Student: The target is a hemerythrin domain-containing protein from Pseudomonadota, possibly just one domain of it: MPNRVQWEPSFSVGHAILDDQHQHILALCNVLADHCASNDGAGDDAKFQETFDQLMAFAREHFAAEEALLVDCAYPEIEDSRHEYEEFSYLAAEIVTPENFDKLELQRFLALWWVGHILGAAKQQGPYLTA

The starting design is an 84-residue minibinder: MSPLLRSKYEEILRAVREEAPDASDEDFQLVARRLKRVLDDNPGPPTYKVMFKIMLVLYRVLPLTPQEAYRLRRRVRDILFGPN

Co-folded model of the target and the binder:
Amino acid sequence: MPNRVQWEPSFSVGHAILDDQHQHILALCNVLADHCASNDGAGDDAKFQETFDQLMAFAREHFAAEEALLVDCAYPEIEDSRHEYEEFSYLAAEIVTPENFDKLELQRFLALWWVGHILGAAKQQGPYLTA
Amino acid sequence: MSPLLRSKYEEILRAVREEAPDASDEDFQLVARRLKRVLDDNPGPPTYKVMFKIMLVLYRVLPLTPQEAYRLRRRVRDILFGPN
């Protein structure tokens, strides 16, 4: 079963721009879920790949915006935040192959990874961003 | 599996016990078997590829909440590569 995620107020990190970006990322994870369940194949594969590419592109912009904010506030654990980006970038570059994941496994992994990012790393950042 | 990888393997299993205490014994044993296979198949120094294969096993087998999954991911990263 795909991992669909509804935004909850408890996901807020207290920063409007980051919260909007997180909501958009979770929405893309849910669109990926829409393209996992088909028996059709080629059409759903193309839509899945298009949405995945959109998610990867938006994630790069999100991490760039996140890092800029963390530099501005002198966030003490900025290396942890950079490691989040490195980990996600490696996923995009090395993991998304037919040998490693099918669509459902990838969608479930991405949904869990992003909620984990929000509730873990991003929640730790929030108090420094709202000072 | 090399002694270094064996040590990391045992640390990861300990982390699973600590971060997912409600996992069934059956799920834990499946994790142990599949992680051993990942490390046996990848005998060199750990890479991000190995880390993601480990995390795929954990996320697929264990009924983790997002916070449990995040803590476990961080511990696996630290065990494989050292703390930040």

How does it sit?

Tutor: Its third and fourth helices lie against a largely helical surface. From helix 3, Y48 and K49 meet the target's Y90, while F52, M55 and Y59 cover a hydrophobic patch formed by L91, I95, F109 and L112. R60 pairs with the target's E105. From helix 4, Y70 rests over G116, G120 and A121, and R73, R74 and R77 face the acidic D80, E84 and E87. All structures and binding changes here are computed, not measured.

Student: What does Y48F do to the binder?

Tutor: Predicted binding is essentially unchanged. Either ring leans on the target's Y90, so the hydroxyl seems dispensable in this setting. The starting design remains the incumbent.

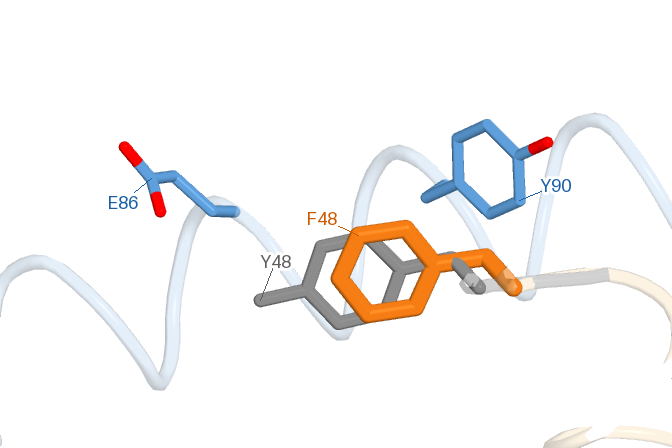
Y48F near the target's E86 and Y90, with the old side chain gray, the new one orange and target residues blue. Throughout, dashed lines are the polar contacts of just the one model drawn; the discussion ignores those that don't recur across predictions.

Student: And Y59H+R60Q?

Tutor: That variant comes out behind in the prediction. H59 still touches the target's F109 and L112, but with a smaller, more polar ring. Q60 reduces the salt bridge with E105 to a hydrogen bond. Either could be the cost.

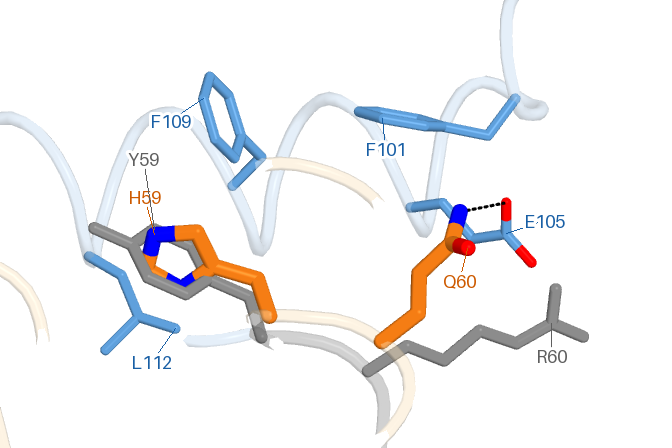
Y59H+R60Q beside the target's F101, E105, F109 and L112.

Student: What about T65F+R73Y?

Tutor: It gives a large predicted loss, with no reliable placement of the binder. Loop residue T65 only grazed the target's L112, whereas R73 formed salt bridges with E84 and E87 and lay against W113. Losing that charge is the likelier cause, though the mutations come together.

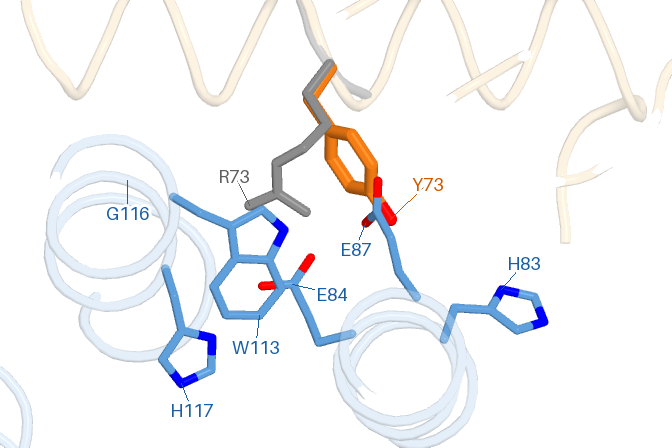
R73Y, laid onto the earlier design's pose, with the target's H83, E84, E87, W113, G116 and H117.

Student: How does Q29E+M51L fare?

Tutor: About level in the prediction, so the incumbent stays. Position 29, in helix 2, makes no lasting target contact either way, and leucine lies against the target's E87 as methionine did.

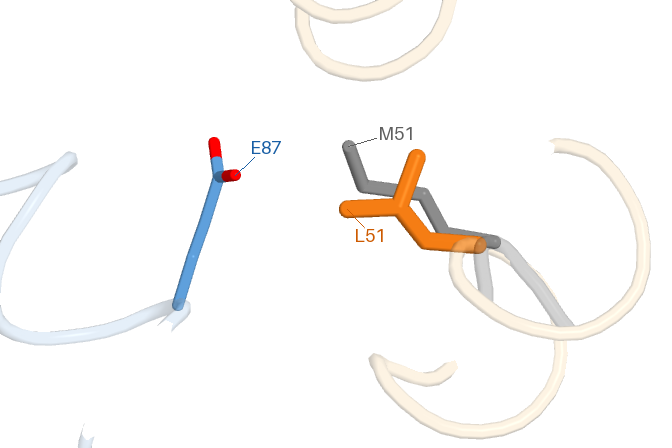
M51L next to the target's E87.

Student: What happens with R60L+Y70Q?

Tutor: Predicted affinity decreases. L60 touches the target's E105 but cannot pair with its charge. Q70 keeps G116 and G120 while losing A121. Glycines leave a helix surface open, which a broad ring probably covers better, but the blame cannot be divided.

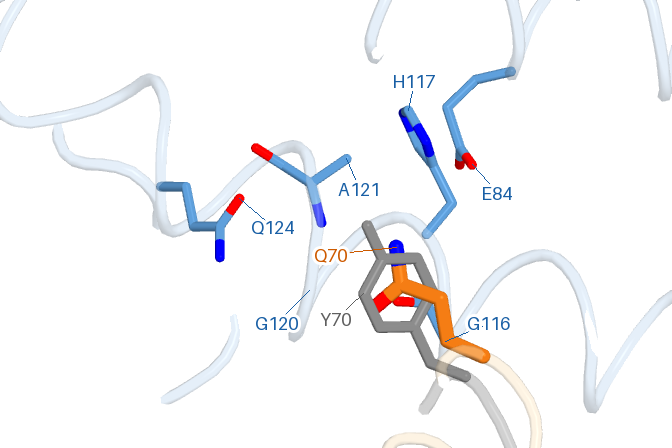
Y70Q with the target's E84, G116, H117, G120, A121 and Q124.

Student: And Y70R+N84Q?

Tutor: The pair is expected to hurt. R70 gains salt bridges to the target's D80 and E84, but leaves G120 and A121. At the binder's tail, Q84 loses the hydrogen bond to D80 and only brushes H83. The added charge pairs apparently fail to repay what is lost.

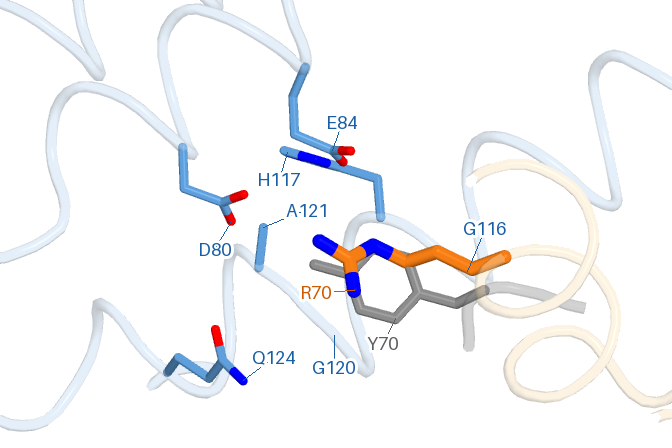
Y70R among the target's D80, E84, G116, H117, G120, A121 and Q124.

Student: What of K53R+R73L?

Tutor: It is predicted to bind far worse, and its placement is unreliable. K53 had no persistent target contact, while leucine cannot replace R73's salt bridges to E84 and E87. Both variants lacking R73 lose a dependable pose, which points to that arginine without isolating it.

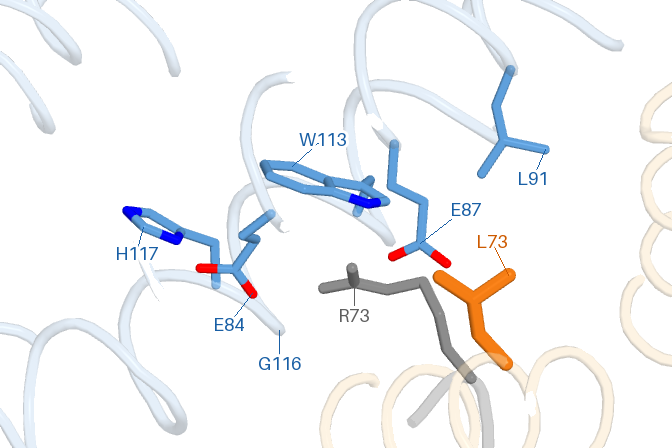
R73L with the target's E84, E87, L91, W113, G116 and H117.

Student: How about K49P+D78E?

Tutor: A large predicted gain makes this the new incumbent. P49 stays against the target's Y90, though the backbone hydrogen bond is gone. Position 78 has no steady contact before or after, and the binder's R77 gains a salt bridge to E86. Proline may stiffen the start of helix 3, and glutamate suits helices better than aspartate, but the contacts alone do not explain so large a change.

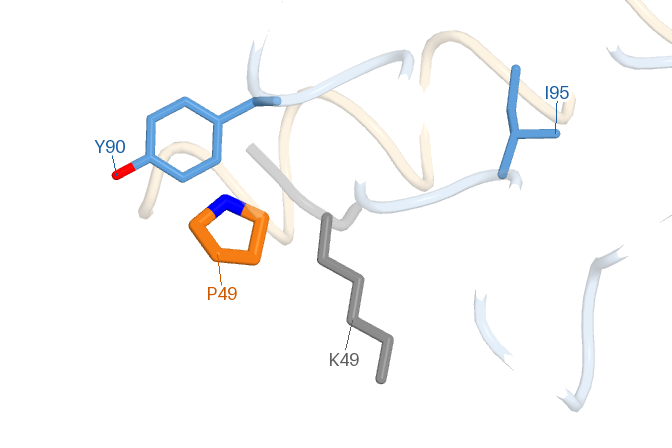
K49P near the target's Y90 and I95.

Student: What does Y48H+T65L do on that background?

Tutor: It makes no clear predicted difference, and neither mutation is kept. H48 holds on to the target's Y90 but loses the hydrogen bond Y48 now makes to E86, and R77's bridge to E86 also goes. L65 skims L112, as threonine did. Opposing effects could be hidden here.

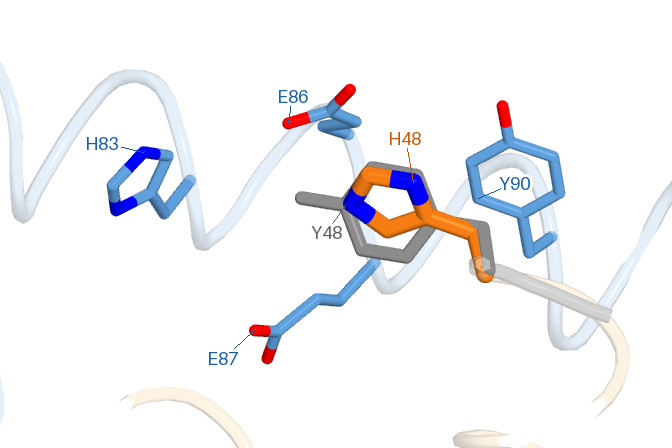
Y48H with the target's H83, E86, E87 and Y90.

Student: And M51A+P63Q?

Tutor: This variant comes out ahead in the prediction and becomes the incumbent. A51 gives up methionine's contact with the target's E87, and loop position 63 makes no steady contact in either form. With F52 also leaving Y90 and R77 losing its bridge to E87, the contacts offer no explanation.

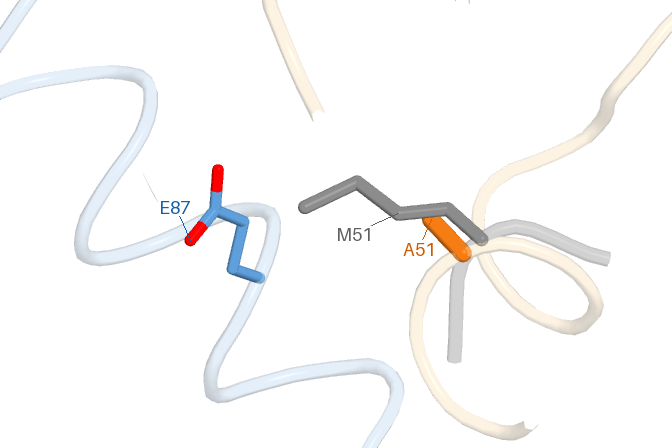
M51A beside the target's E87.

Student: What about K53N+R60Y?

Tutor: That is a predicted loss. In this incumbent K53 forms a salt bridge with the target's E94, which asparagine loses. Y60 lies against E105 without the charge pairing. Removing positive charges from an acidic surface plausibly explains it.

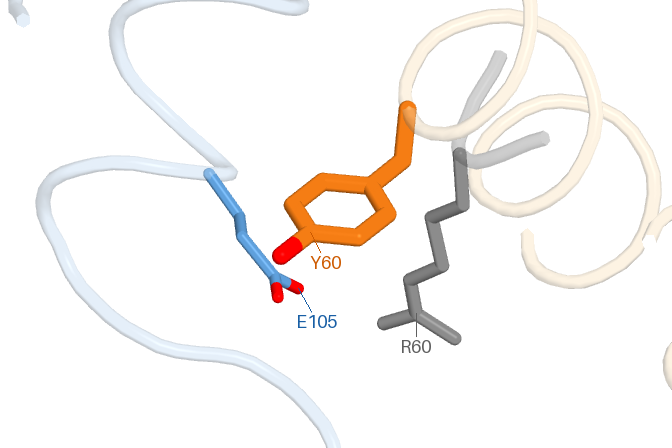
R60Y next to the target's E105.

Student: How does Y48I+L56I compare?

Tutor: It is predicted to bind worse. I48 keeps the target's Y90 but cannot hydrogen-bond to E86. I56 gains contact with I95, while the binder's F52 trades F109 for E87 and Y90. Isoleucine branches close to the backbone and may fit this helix less well, at either position.

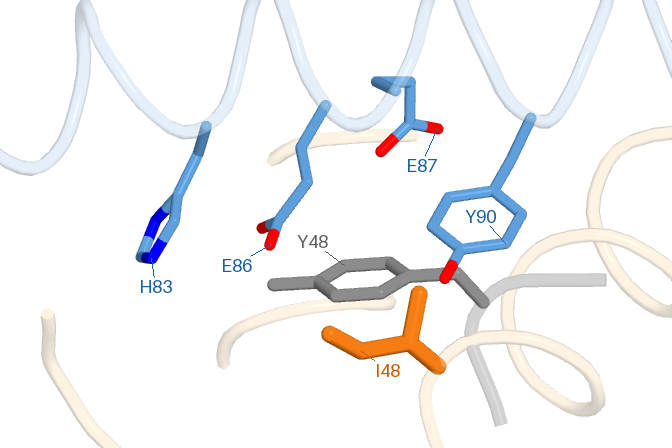
Y48I with the target's H83, E86, E87 and Y90.

Student: And T65L alone?

Tutor: Predicted affinity increases, and it is carried forward. L65 still only skims the target's L112, but helix 3 resettles: Y48 moves from Y90 to H83, and F52 from L91 and I95 to E86 and E87. The benefit may be indirect, through the loop. Its earlier level result involved Y48H and a different incumbent.

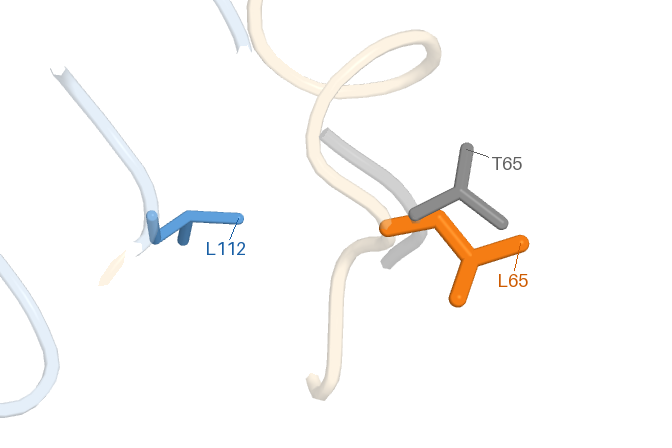
T65L near the target's L112.

Student: What does F52A do?

Tutor: It is expected to hurt. The phenylalanine spans the target's E86, E87 and Y90, whereas alanine meets Y90 and L91, and neighboring contacts rearrange. With only this mutation present, the result suggests that the ring's bulk fills useful space.

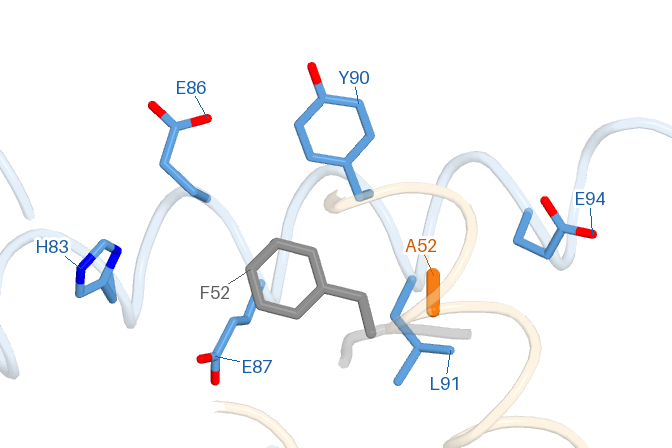
F52A with the target's H83, E86, E87, Y90, L91 and E94.

Student: What about Y70L+R77Q?

Tutor: It falls behind in the prediction. L70 retains only the target's G120, losing G116, A121 and the hydrogen bond Y70 now makes to Q124. Q77 loses arginine's salt bridges to E84 and E87 and its hold on H83. Both probably contribute.

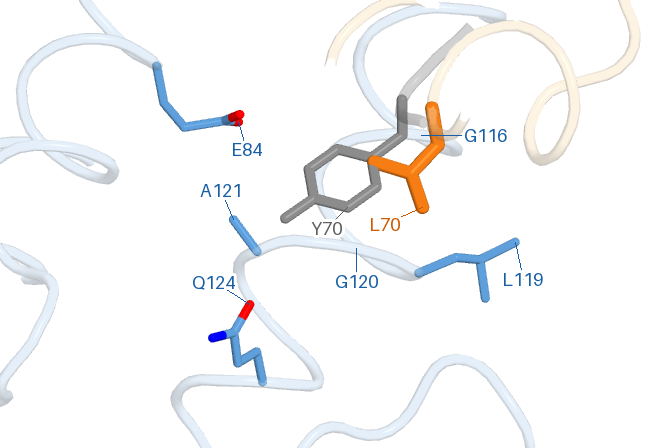
Y70L with the target's E84, G116, L119, G120, A121 and Q124.

Student: And R60S+N84H?

Tutor: Predicted affinity drops sharply, and the binder shifts on the target. Serine still touches E105 but forms no salt bridge, while the binder's position 84 has no stable contact before or after. That points toward R60, whose every replacement accompanies a predicted loss, though always beside another mutation.

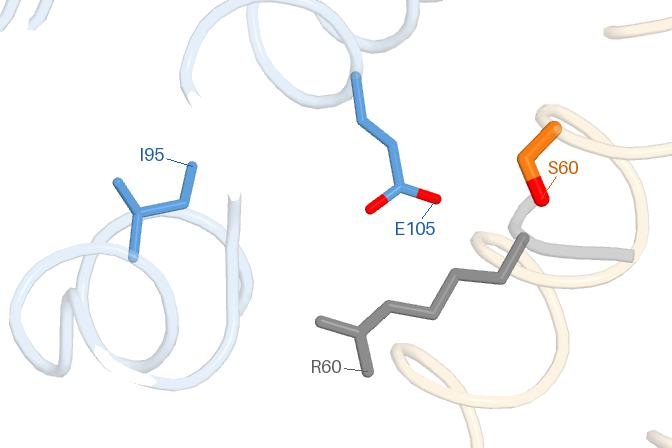
R60S near the target's I95 and E105.

Student: How does L56A+L64F fare?

Tutor: It is predicted to bind much worse. In the incumbent, L56 nestles against the target's L91, E94 and I95, but alanine hardly reaches L91 and E94. F64, in the loop, makes fuller contact with L112. Lost hydrophobic contact at 56 is a plausible cause, although the larger ring at 64 could also disturb the fit.

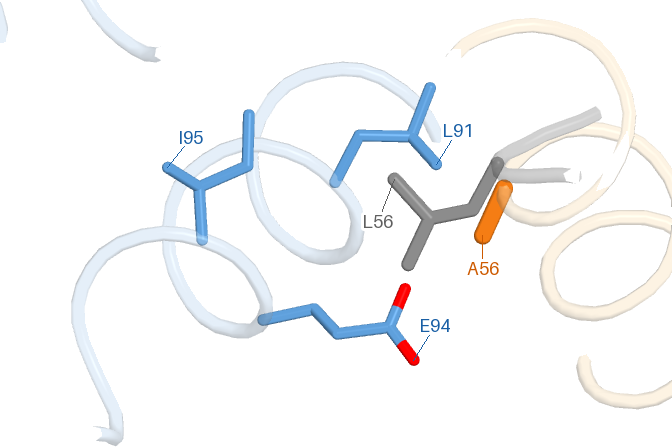
L56A with the target's L91, E94 and I95.

Student: What happens with Y70S?

Tutor: The predicted loss is large. Serine stays on the target's G116 and hydrogen-bonds to its backbone, but loses G120, A121 and Q124. This variant isolates position 70, and agrees with those carrying glutamine, arginine or leucine there: tyrosine's broad coverage appears hard to replace.

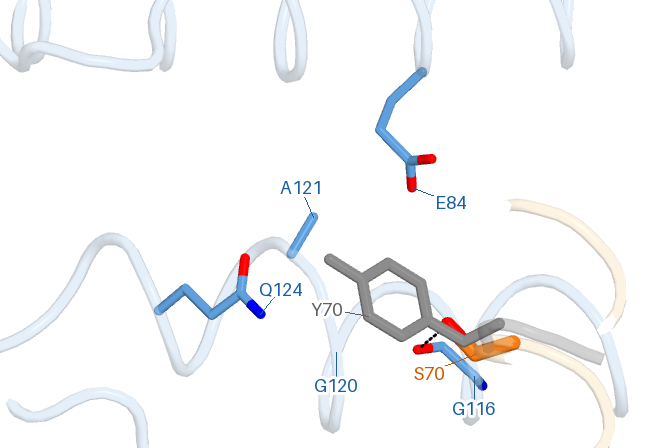
Y70S with the target's E84, G116, G120, A121 and Q124.

Student: And M55F?

Tutor: Predicted binding weakens. The methionine lies against the target's E87, whereas phenylalanine contacts L91 instead. That sounds like a good hydrophobic match, so the contacts do not explain the result. Perhaps a flexible chain fits here better than a rigid ring.

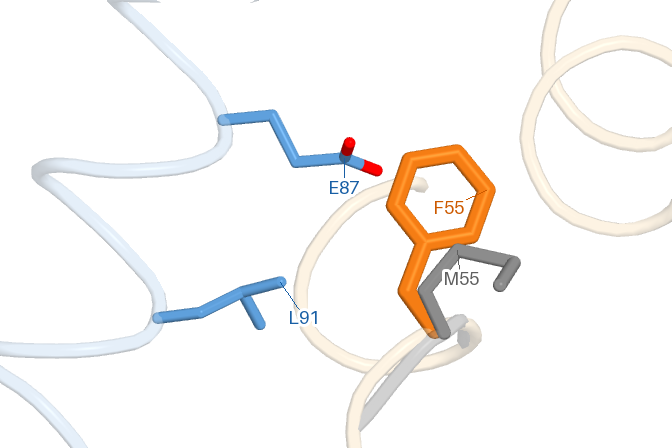
M55F between the target's E87 and L91.

Student: Which design is best overall?

Tutor: The one carrying K49P+M51A+P63Q+T65L+D78E, which comes out far ahead of the start in the prediction, with a confidently modelled interface: MSPLLRSKYEEILRAVREEAPDASDEDFQLVARRLKRVLDDNPGPPTYPVAFKIMLVLYRVLQLLPQEAYRLRRRVREILFGPN

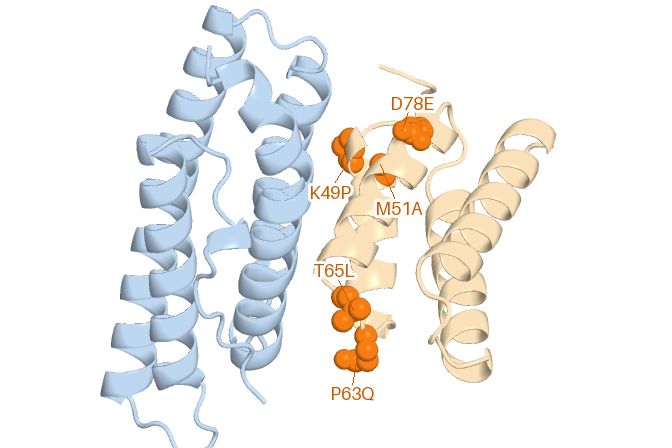
The final complex, with the target pale blue, the binder pale orange and side chains differing from the start as orange spheres.

Student: So what does this target want from a binder?

Tutor: The predictions favor positive charge facing its acidic residues: arginine at binder positions 73 and 77 for the target's E84 and E87, and at 60 for E105. That evidence comes from paired mutations and is strongest for R73. R74 also bridges to E77 and D80, but is never varied.

They also favor well-fitted bulk. Single mutations support tyrosine at 70 over the target's G116, G120 and A121, phenylalanine at 52 against E86, E87 and Y90, and methionine over phenylalanine at 55. Paired ones suggest keeping L56 on L91 and I95, and Y59 on F109 and L112. Position 48 tolerates other rings.

The predicted gains come at the margins, from L65 and the pairs P49 with E78 and A51 with Q63, for reasons the contacts leave unclear. The things to avoid are neutralizing the interface arginines, shrinking F52, L56 or Y70, and assuming that a new contact repays a lost one.